The starting design was an antibody Fv that sat across a helix and a neighbouring strand of a bacterial HicB family antitoxin, from a type II toxin-antitoxin system.

Target: MSMSLKENIQAIIHRGEQQGYVAECLDINVVTQGETLDDVVYNLQEAVALHLEDENLTEFGLIDHPSILIKFELKFDSVPFLK

Starting design: VH: QVQLQQSDAELVKPGASVKISCKASGYTRRIPQIHWVKQKPEQGLEWIGYIRIRSGSTKYNEKFKGKATLTADKSSSTAYMQLNSLTSEDSAVYFCKMKHKNYWGQGTTLTVSS VL: DIVMTQSQKFMSTSLGNRVSVTCKASQNVNKILAWFQQKPGQSPKTLIYSASARASGVPDRFTGSGSGTDFTLTINNVQSEDLAEYFCQQDYGVPHTFGGGTKLEIK

Here is the predicted structure of the unmutated complex.
Amino acid sequence: MSMSLKENIQAIIHRGEQQGYVAECLDINVVTQGETLDDVVYNLQEAVALHLEDENLTEFGLIDHPSILIKFELKFDSVPFLK
Amino acid sequence: QVQLQQSDAELVKPGASVKISCKASGYTRRIPQIHWVKQKPEQGLEWIGYIRIRSGSTKYNEKFKGKATLTADKSSSTAYMQLNSLTSEDSAVYFCKMKHKNYWGQGTTLTVSS
Amino acid sequence: DIVMTQSQKFMSTSLGNRVSVTCKASQNVNKILAWFQQKPGQSPKTLIYSASARASGVPDRFTGSGSGTDFTLTINNVQSEDLAEYFCQQDYGVPHTFGGGTKLEIK
């Protein structure tokens, strides 16, 4: 009774070590990269879609059409235009 | 159910061009991003580049710029790779694939013979 | 270019054993690494992506581990159908690059 299906997949996007961005999902085993924020968001959407293709989403604890909830982690001393 | 179907094997002469196709079907969530890979006999694999079928946007391995041109027809969910100025070094099996899952095309064998 | 090194080109084992295929990246690739199996005369088959996510239809005896620069594909309870070559690939940097492969023989 206390177990309910999740409405979203949570992901964290942070700067890559050299450049670009890394996206990591918390709820499913998906990680990807992009050179720009637009690229990494695109690649995250594709990777999640492919990860779930032909799968029973209930086995992942997910509703049938989950959204992706993205948190961006920016280090104040690593992103010049933010500091 | 996701499938990638490639065009048939090609036998061509040096200096010619060839266009290999990769048709994606059976996906239900997004129009795929298609990657291309080269494998010479008894050798490793090389990544050529990718194309996002919906937008036509591409990324290339610098080694293959000028050799390979990636295009797509989103209405048919088909990606294409054109290889130009063929030499014997281009003889290989070429695969299309999607990232993050077991979706590989069957391969297209290209033989360039003088 | 990020160089992916599979230091063991050939490995030999017996049915039922556990084997580990290793892959080392020349720089940090996070978990953005895949493992492929290629049997003679066939297309590659994706076994593992995102370092540890098993592709659909891949038996539980295949597991992937590692992060950063050091990655391992572990095959438990090796079966006769596991006779194949195994490659790693990173998708972190452009160009995406493959390891040189490890051929597994079964005695």

The heavy chain (HC) followed the target helix from D39 to L50 and reached the acidic loop at E53 to E55. The light chain (LC) covered target N29 to Q33 and the loop around E17. Numbering is sequential along each chain, and binder residues carry an HC or LC label. All structures and binding effects here are computed estimates, presumably reasonable but never measured.

The first mutant was HC P32V with LC S50D+S52N. HC P32 had grazed target E46, LC S50 had touched V30 and hydrogen-bonded to the V31 backbone, and LC S52 had bonded to N29. What these mutations produced was far weaker predicted binding, with no reliable pose. Adding aspartate against an acidic target may have contributed. The starting design remained the incumbent, the best so far.

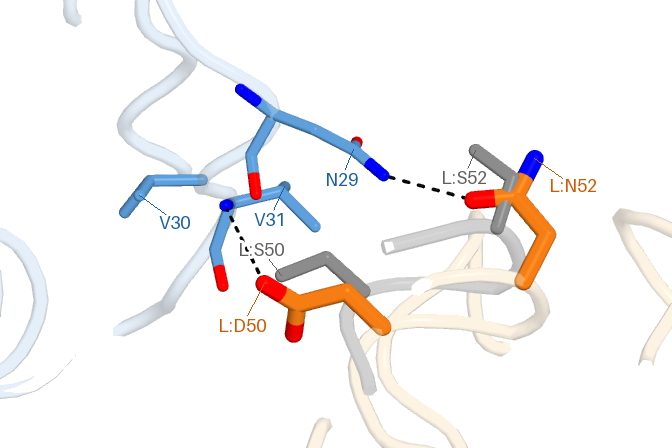
LC S50D+S52N beside target N29, V30 and V31, with old side chains gray, new ones orange and target residues blue. Throughout, dashed lines are the polar contacts of just the one model drawn; the description keeps to bonds found in a majority of the models.

HC K101M came with LC I32G+Y92L. HC K101 had held target L50, H51 and E53 and formed a salt bridge with E55. LC I32 had covered target V31 to Q33, and LC Y92 had touched Q33 and the E17 backbone. Computed against the incumbent, the outcome was strongly negative for binding. No trustworthy pose emerged, plausibly because a charge pair and substantial packing were removed together.

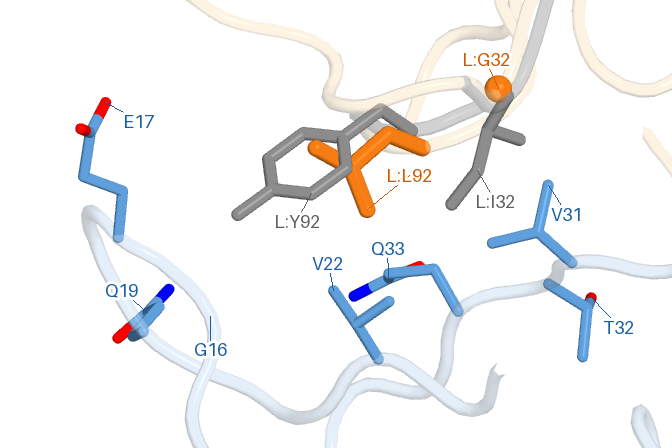
LC I32G+Y92L overlaid on the earlier pose, near target E17, V22 and V31 to Q33.

In HC R52P+Y103F with LC Y49A, the old arginine had paired with target D39 and contacted Y42 and N43. HC Y103 had leaned on target L50, and LC Y49 had bonded to H51. Predicted affinity declined steeply, and the complex could not be placed with confidence. Proline and alanine presumably could not replace those polar contacts.

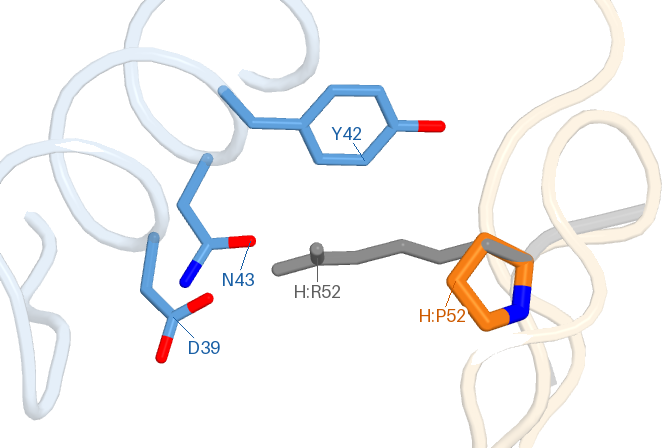
HC R52P with target D39, Y42 and N43.

HC R29K+Y103D with LC A53F changed residues that had rested on target A49, L50 and N29, respectively. The result was much weaker modelled binding, without a dependable pose. A carboxylate beside the target's leucine was one possible cause.

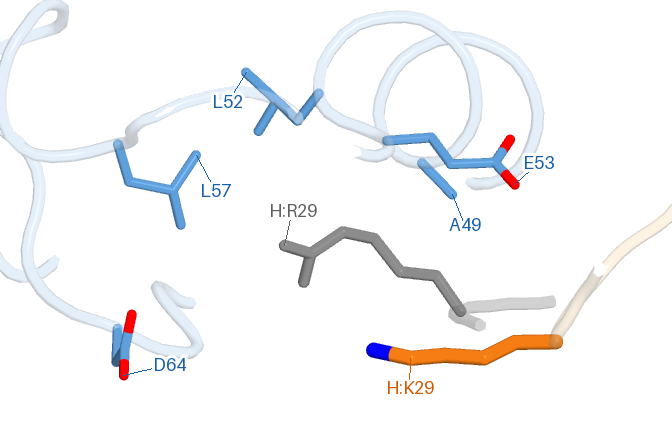
HC R29K near target A49, L52 and E53.

Next came HC G26S with LC A53G+Y92A. HC G26 had brushed target E53, LC A53 had touched N29, and LC Y92 had spanned E17 and Q33. Against the incumbent, the computed outcome was heavily negative. The pose was uncertain, though trimming both LC side chains probably sacrificed packing.

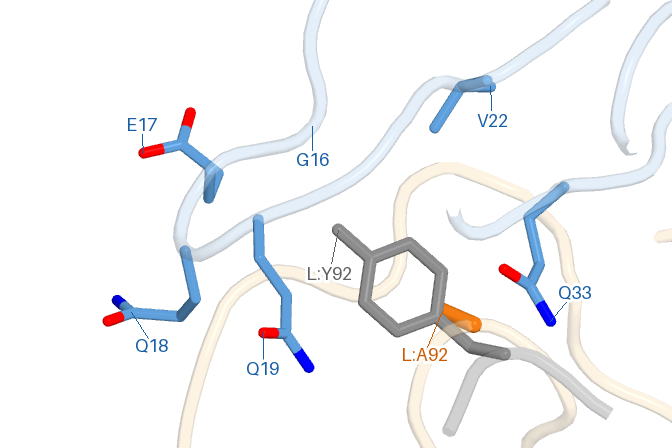
LC Y92A near target E17, Q19, V22 and Q33.

HC R30K with LC Y92N+H96F replaced that same tyrosine. HC R30 had lain against target Q45 and A49, while LC H96 had no stable partner. Predicted affinity fell below the incumbent's. HC K30 lost steady contact, LC N92 only skimmed target V22 and Q33, and LC F96 barely reached Q33. Shorter side chains at HC 30 and LC 92 seemed to leave the surface less well covered.

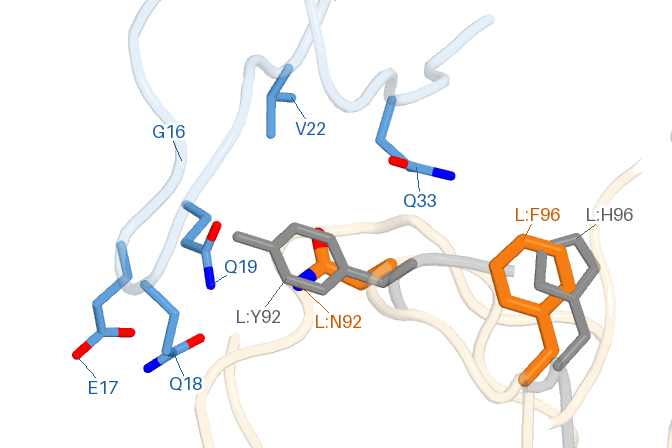
LC Y92N+H96F near target E17, V22 and Q33.

HC Q33N+H100Y addressed the middle of the helix, where the glutamine had packed on target E46 and bonded to it through its backbone, and the histidine had touched A47. What this pair produced was tighter predicted binding, and it became the incumbent. HC N33 kept its contacts and added a hydrogen bond to target E46. HC Y100 bonded to target T32 and lay across E46, A47 and L50. Tyrosine's larger ring and hydroxyl apparently linked helix to strand, although neither mutation was tested alone.

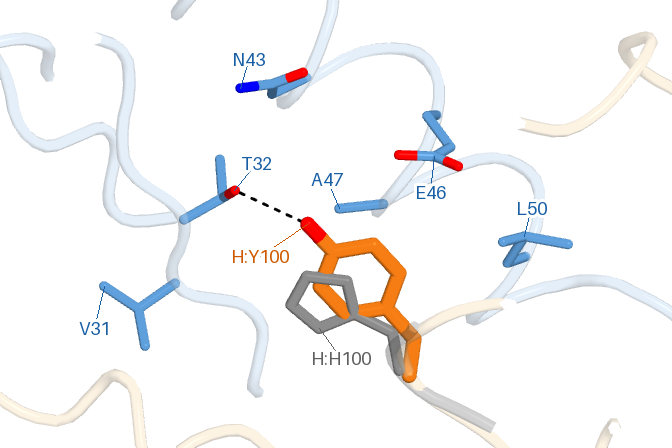
HC H100Y with target T32, E46, A47 and L50.

On that background came HC T28S+S57Y with LC D91Y. HC T28 had hydrogen-bonded to target E53, HC S57 had no steady contact, and LC D91 had grazed Q33. The computed comparison came out negative for binding. HC S28 preserved the bonds, HC Y57 found no partner, and LC Y91 merely brushed target V31. HC R52 lost its bond to target N43, so the added bulk seemed to buy little.

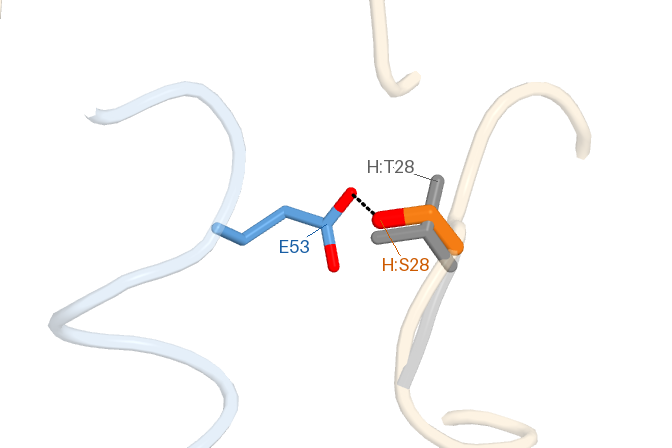
HC T28S beside target E53.

HC S57Y with LC D91Y repeated the changes at those loosely engaged sites while retaining HC T28. Affinity was again predicted to decline, so HC T28S was not needed for a loss. Neither tyrosine held the target steadily. HC N33 gained a bond to target Y42, but the HC R52 bond to N43 and the HC K59 salt bridge to E35 disappeared, suggesting an indirect cost.

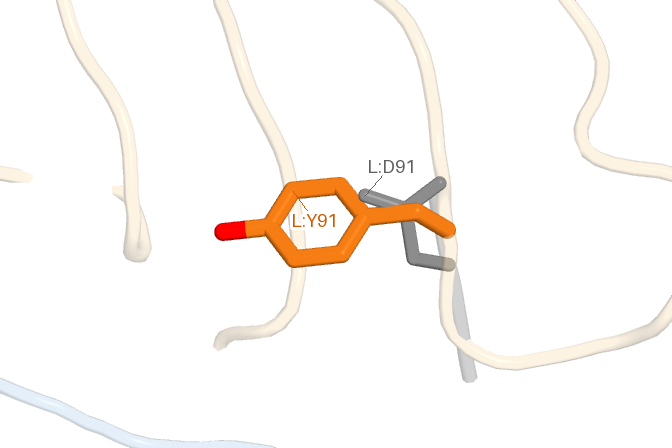
LC D91Y, with no target residue close enough to draw.

HC K101Y with LC Y49K+S50R replaced the lysine paired with target E55, the tyrosine against H51 and the serine bonded to the V31 backbone. This produced far weaker predicted binding and no credible pose. Extra positive charge was apparently no substitute for specific contacts, even on an acidic target.

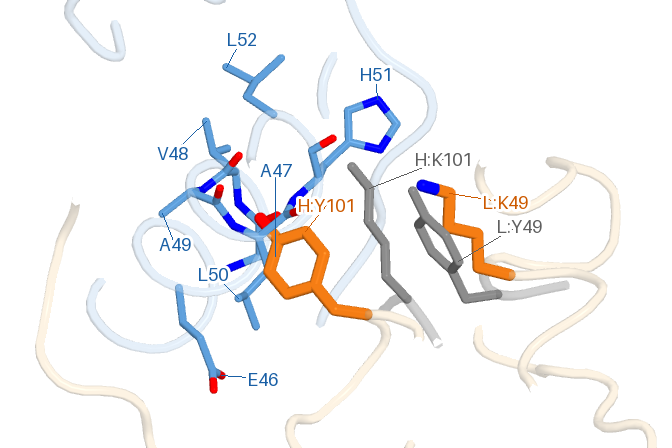
HC K101Y and LC Y49K overlaid on the earlier pose, along target E46 to L52.

HC R52L with LC N28L put leucines where the arginine had engaged target D39, Y42 and N43 and the asparagine had bonded to E17. Computed against the incumbent, the outcome was negative. The leucines still packed on target Y42 and E17, but the polar interactions vanished, as did the HC N33 backbone bond to E46. Packing alone seemed insufficient at these sites.

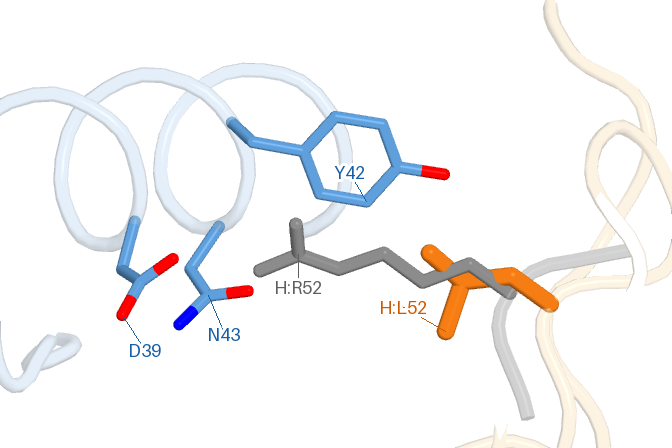
HC R52L with target D39, Y42 and N43.

In LC I32L+D91Y+G93S, the isoleucine had covered target V31 to Q33, the aspartate had skimmed Q33, and the glycine had no lasting contact. Predicted affinity dropped relative to the incumbent. LC L32 covered the same residues, while LC Y91 and S93 made only glancing contacts. The contacts did not explain the loss.

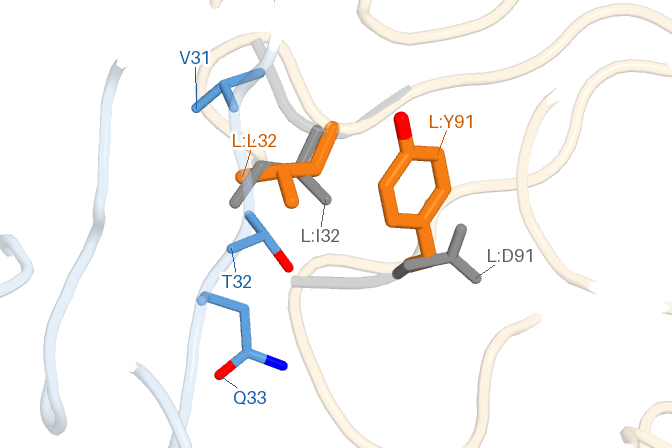
LC I32L+D91Y beside target V31, T32 and Q33.

HC S57Y was then combined with LC N30Y+V94P. HC S57 had been unengaged, LC N30 had lightly touched target H14, V22, E24 and V31, and LC V94 had grazed E35. What this mutant produced was tighter modelled binding, and all its mutations were carried forward. LC Y30 packed against target H14, G16 and V22 and bonded to the E17 backbone, while LC I32 and Y92 also gained packing on V22. HC Y57 and LC P94 stayed marginal, making the better-filled patch around LC Y30 the likeliest explanation. HC R52 again lost its bond to target N43, so that bond appeared dispensable.

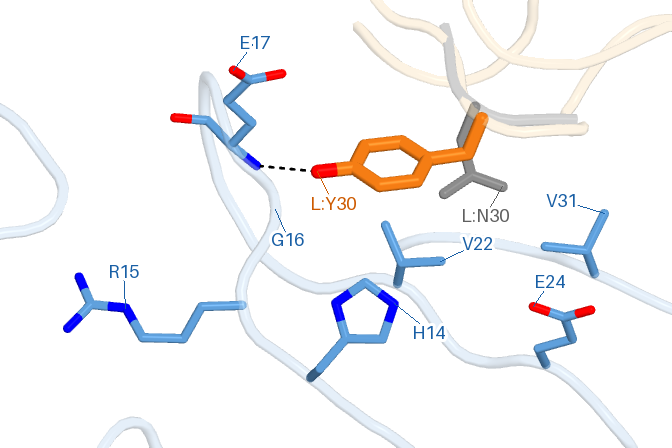
LC N30Y among target H14, G16, E17 and V22.

LC Q27R+Y49R replaced a glutamine resting on target Q18 and the tyrosine bonded to H51. The computed outcome against the new incumbent was strongly negative. LC R27 had no stable contact, while LC R49 retained target H51 and reached the N29 backbone. However, LC S50 and S52 lost their bonds to target V31 and N29, and LC Y30 slipped off H14. The arginines may have disturbed the surrounding fit.

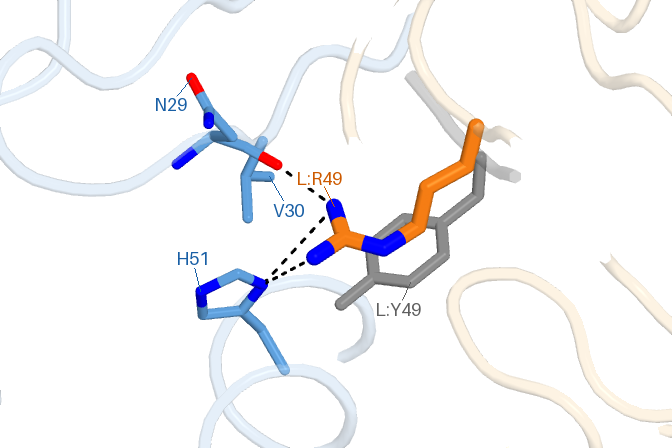
LC Y49R with target N29, V30 and H51.

HC I31F+K99Q with LC D91Y changed lightly engaged residues. In the incumbent, HC I31 had brushed target Y42, HC K99 had skimmed T32 and L50, and LC D91 had grazed Q33. Predicted affinity improved, and this mutant took over. HC F31 and LC Y91 bonded through their backbones to target Y42 and Q33, respectively, while HC Q99 had no steady contact. LC K31 and S50 gained packing on target V31. The backbone bonds suggested a change in how the loops sat. Since LC D91Y had also appeared in losing mutants, it either depended on context or was carried by its partners.

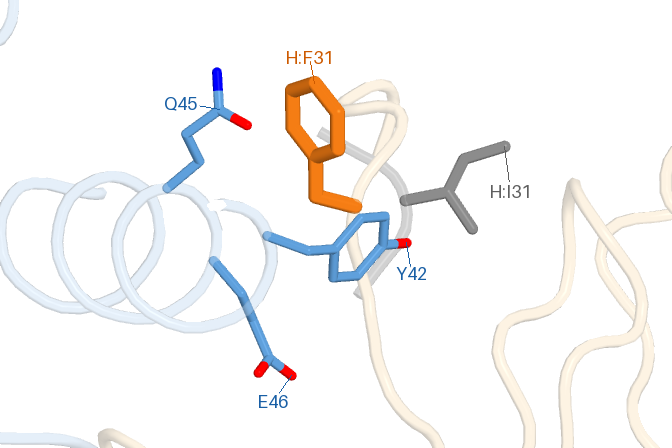
HC I31F near target Y42, Q45 and E46, with the earlier binder overlaid on the mutant's pose.

That mutant was the best overall, with a confidently modelled interface and far better predicted binding than the start. It carried HC I31F+Q33N+S57Y+K99Q+H100Y and LC N30Y+D91Y+V94P.

Final design: VH: QVQLQQSDAELVKPGASVKISCKASGYTRRFPNIHWVKQKPEQGLEWIGYIRIRSGYTKYNEKFKGKATLTADKSSSTAYMQLNSLTSEDSAVYFCKMQYKNYWGQGTTLTVSS VL: DIVMTQSQKFMSTSLGNRVSVTCKASQNVYKILAWFQQKPGQSPKTLIYSASARASGVPDRFTGSGSGTDFTLTINNVQSEDLAEYFCQQYYGPPHTFGGGTKLEIK

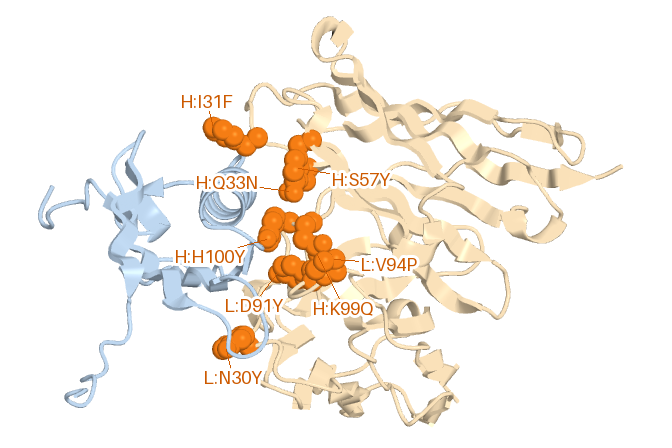
The whole final complex, with the target pale blue, the binder pale orange and side chains that differ from the start as orange spheres.

Because mutations always came in groups, the preferences at single positions remained inferences. The predictions favored tyrosines that could both pack and hydrogen-bond: HC Y100 between target T32 and the helix, LC Y30 and Y92 around V22, and LC Y49 at H51. They also favored well-placed positive charges, with HC R29, R52, K59 and K101 meeting target E53, D39, E35 and E55, respectively. Compact polar residues suited HC 33, LC 28, LC 50 and LC 52, while LC I32 supplied hydrophobic packing on the target strand, and HC M98 and Y103 did so on target L50. The predictions disfavored combinations that stripped the charge from HC 52 or 101, shrank LC Y92, replaced LC Y49, or put charged side chains at LC 50 or HC 103.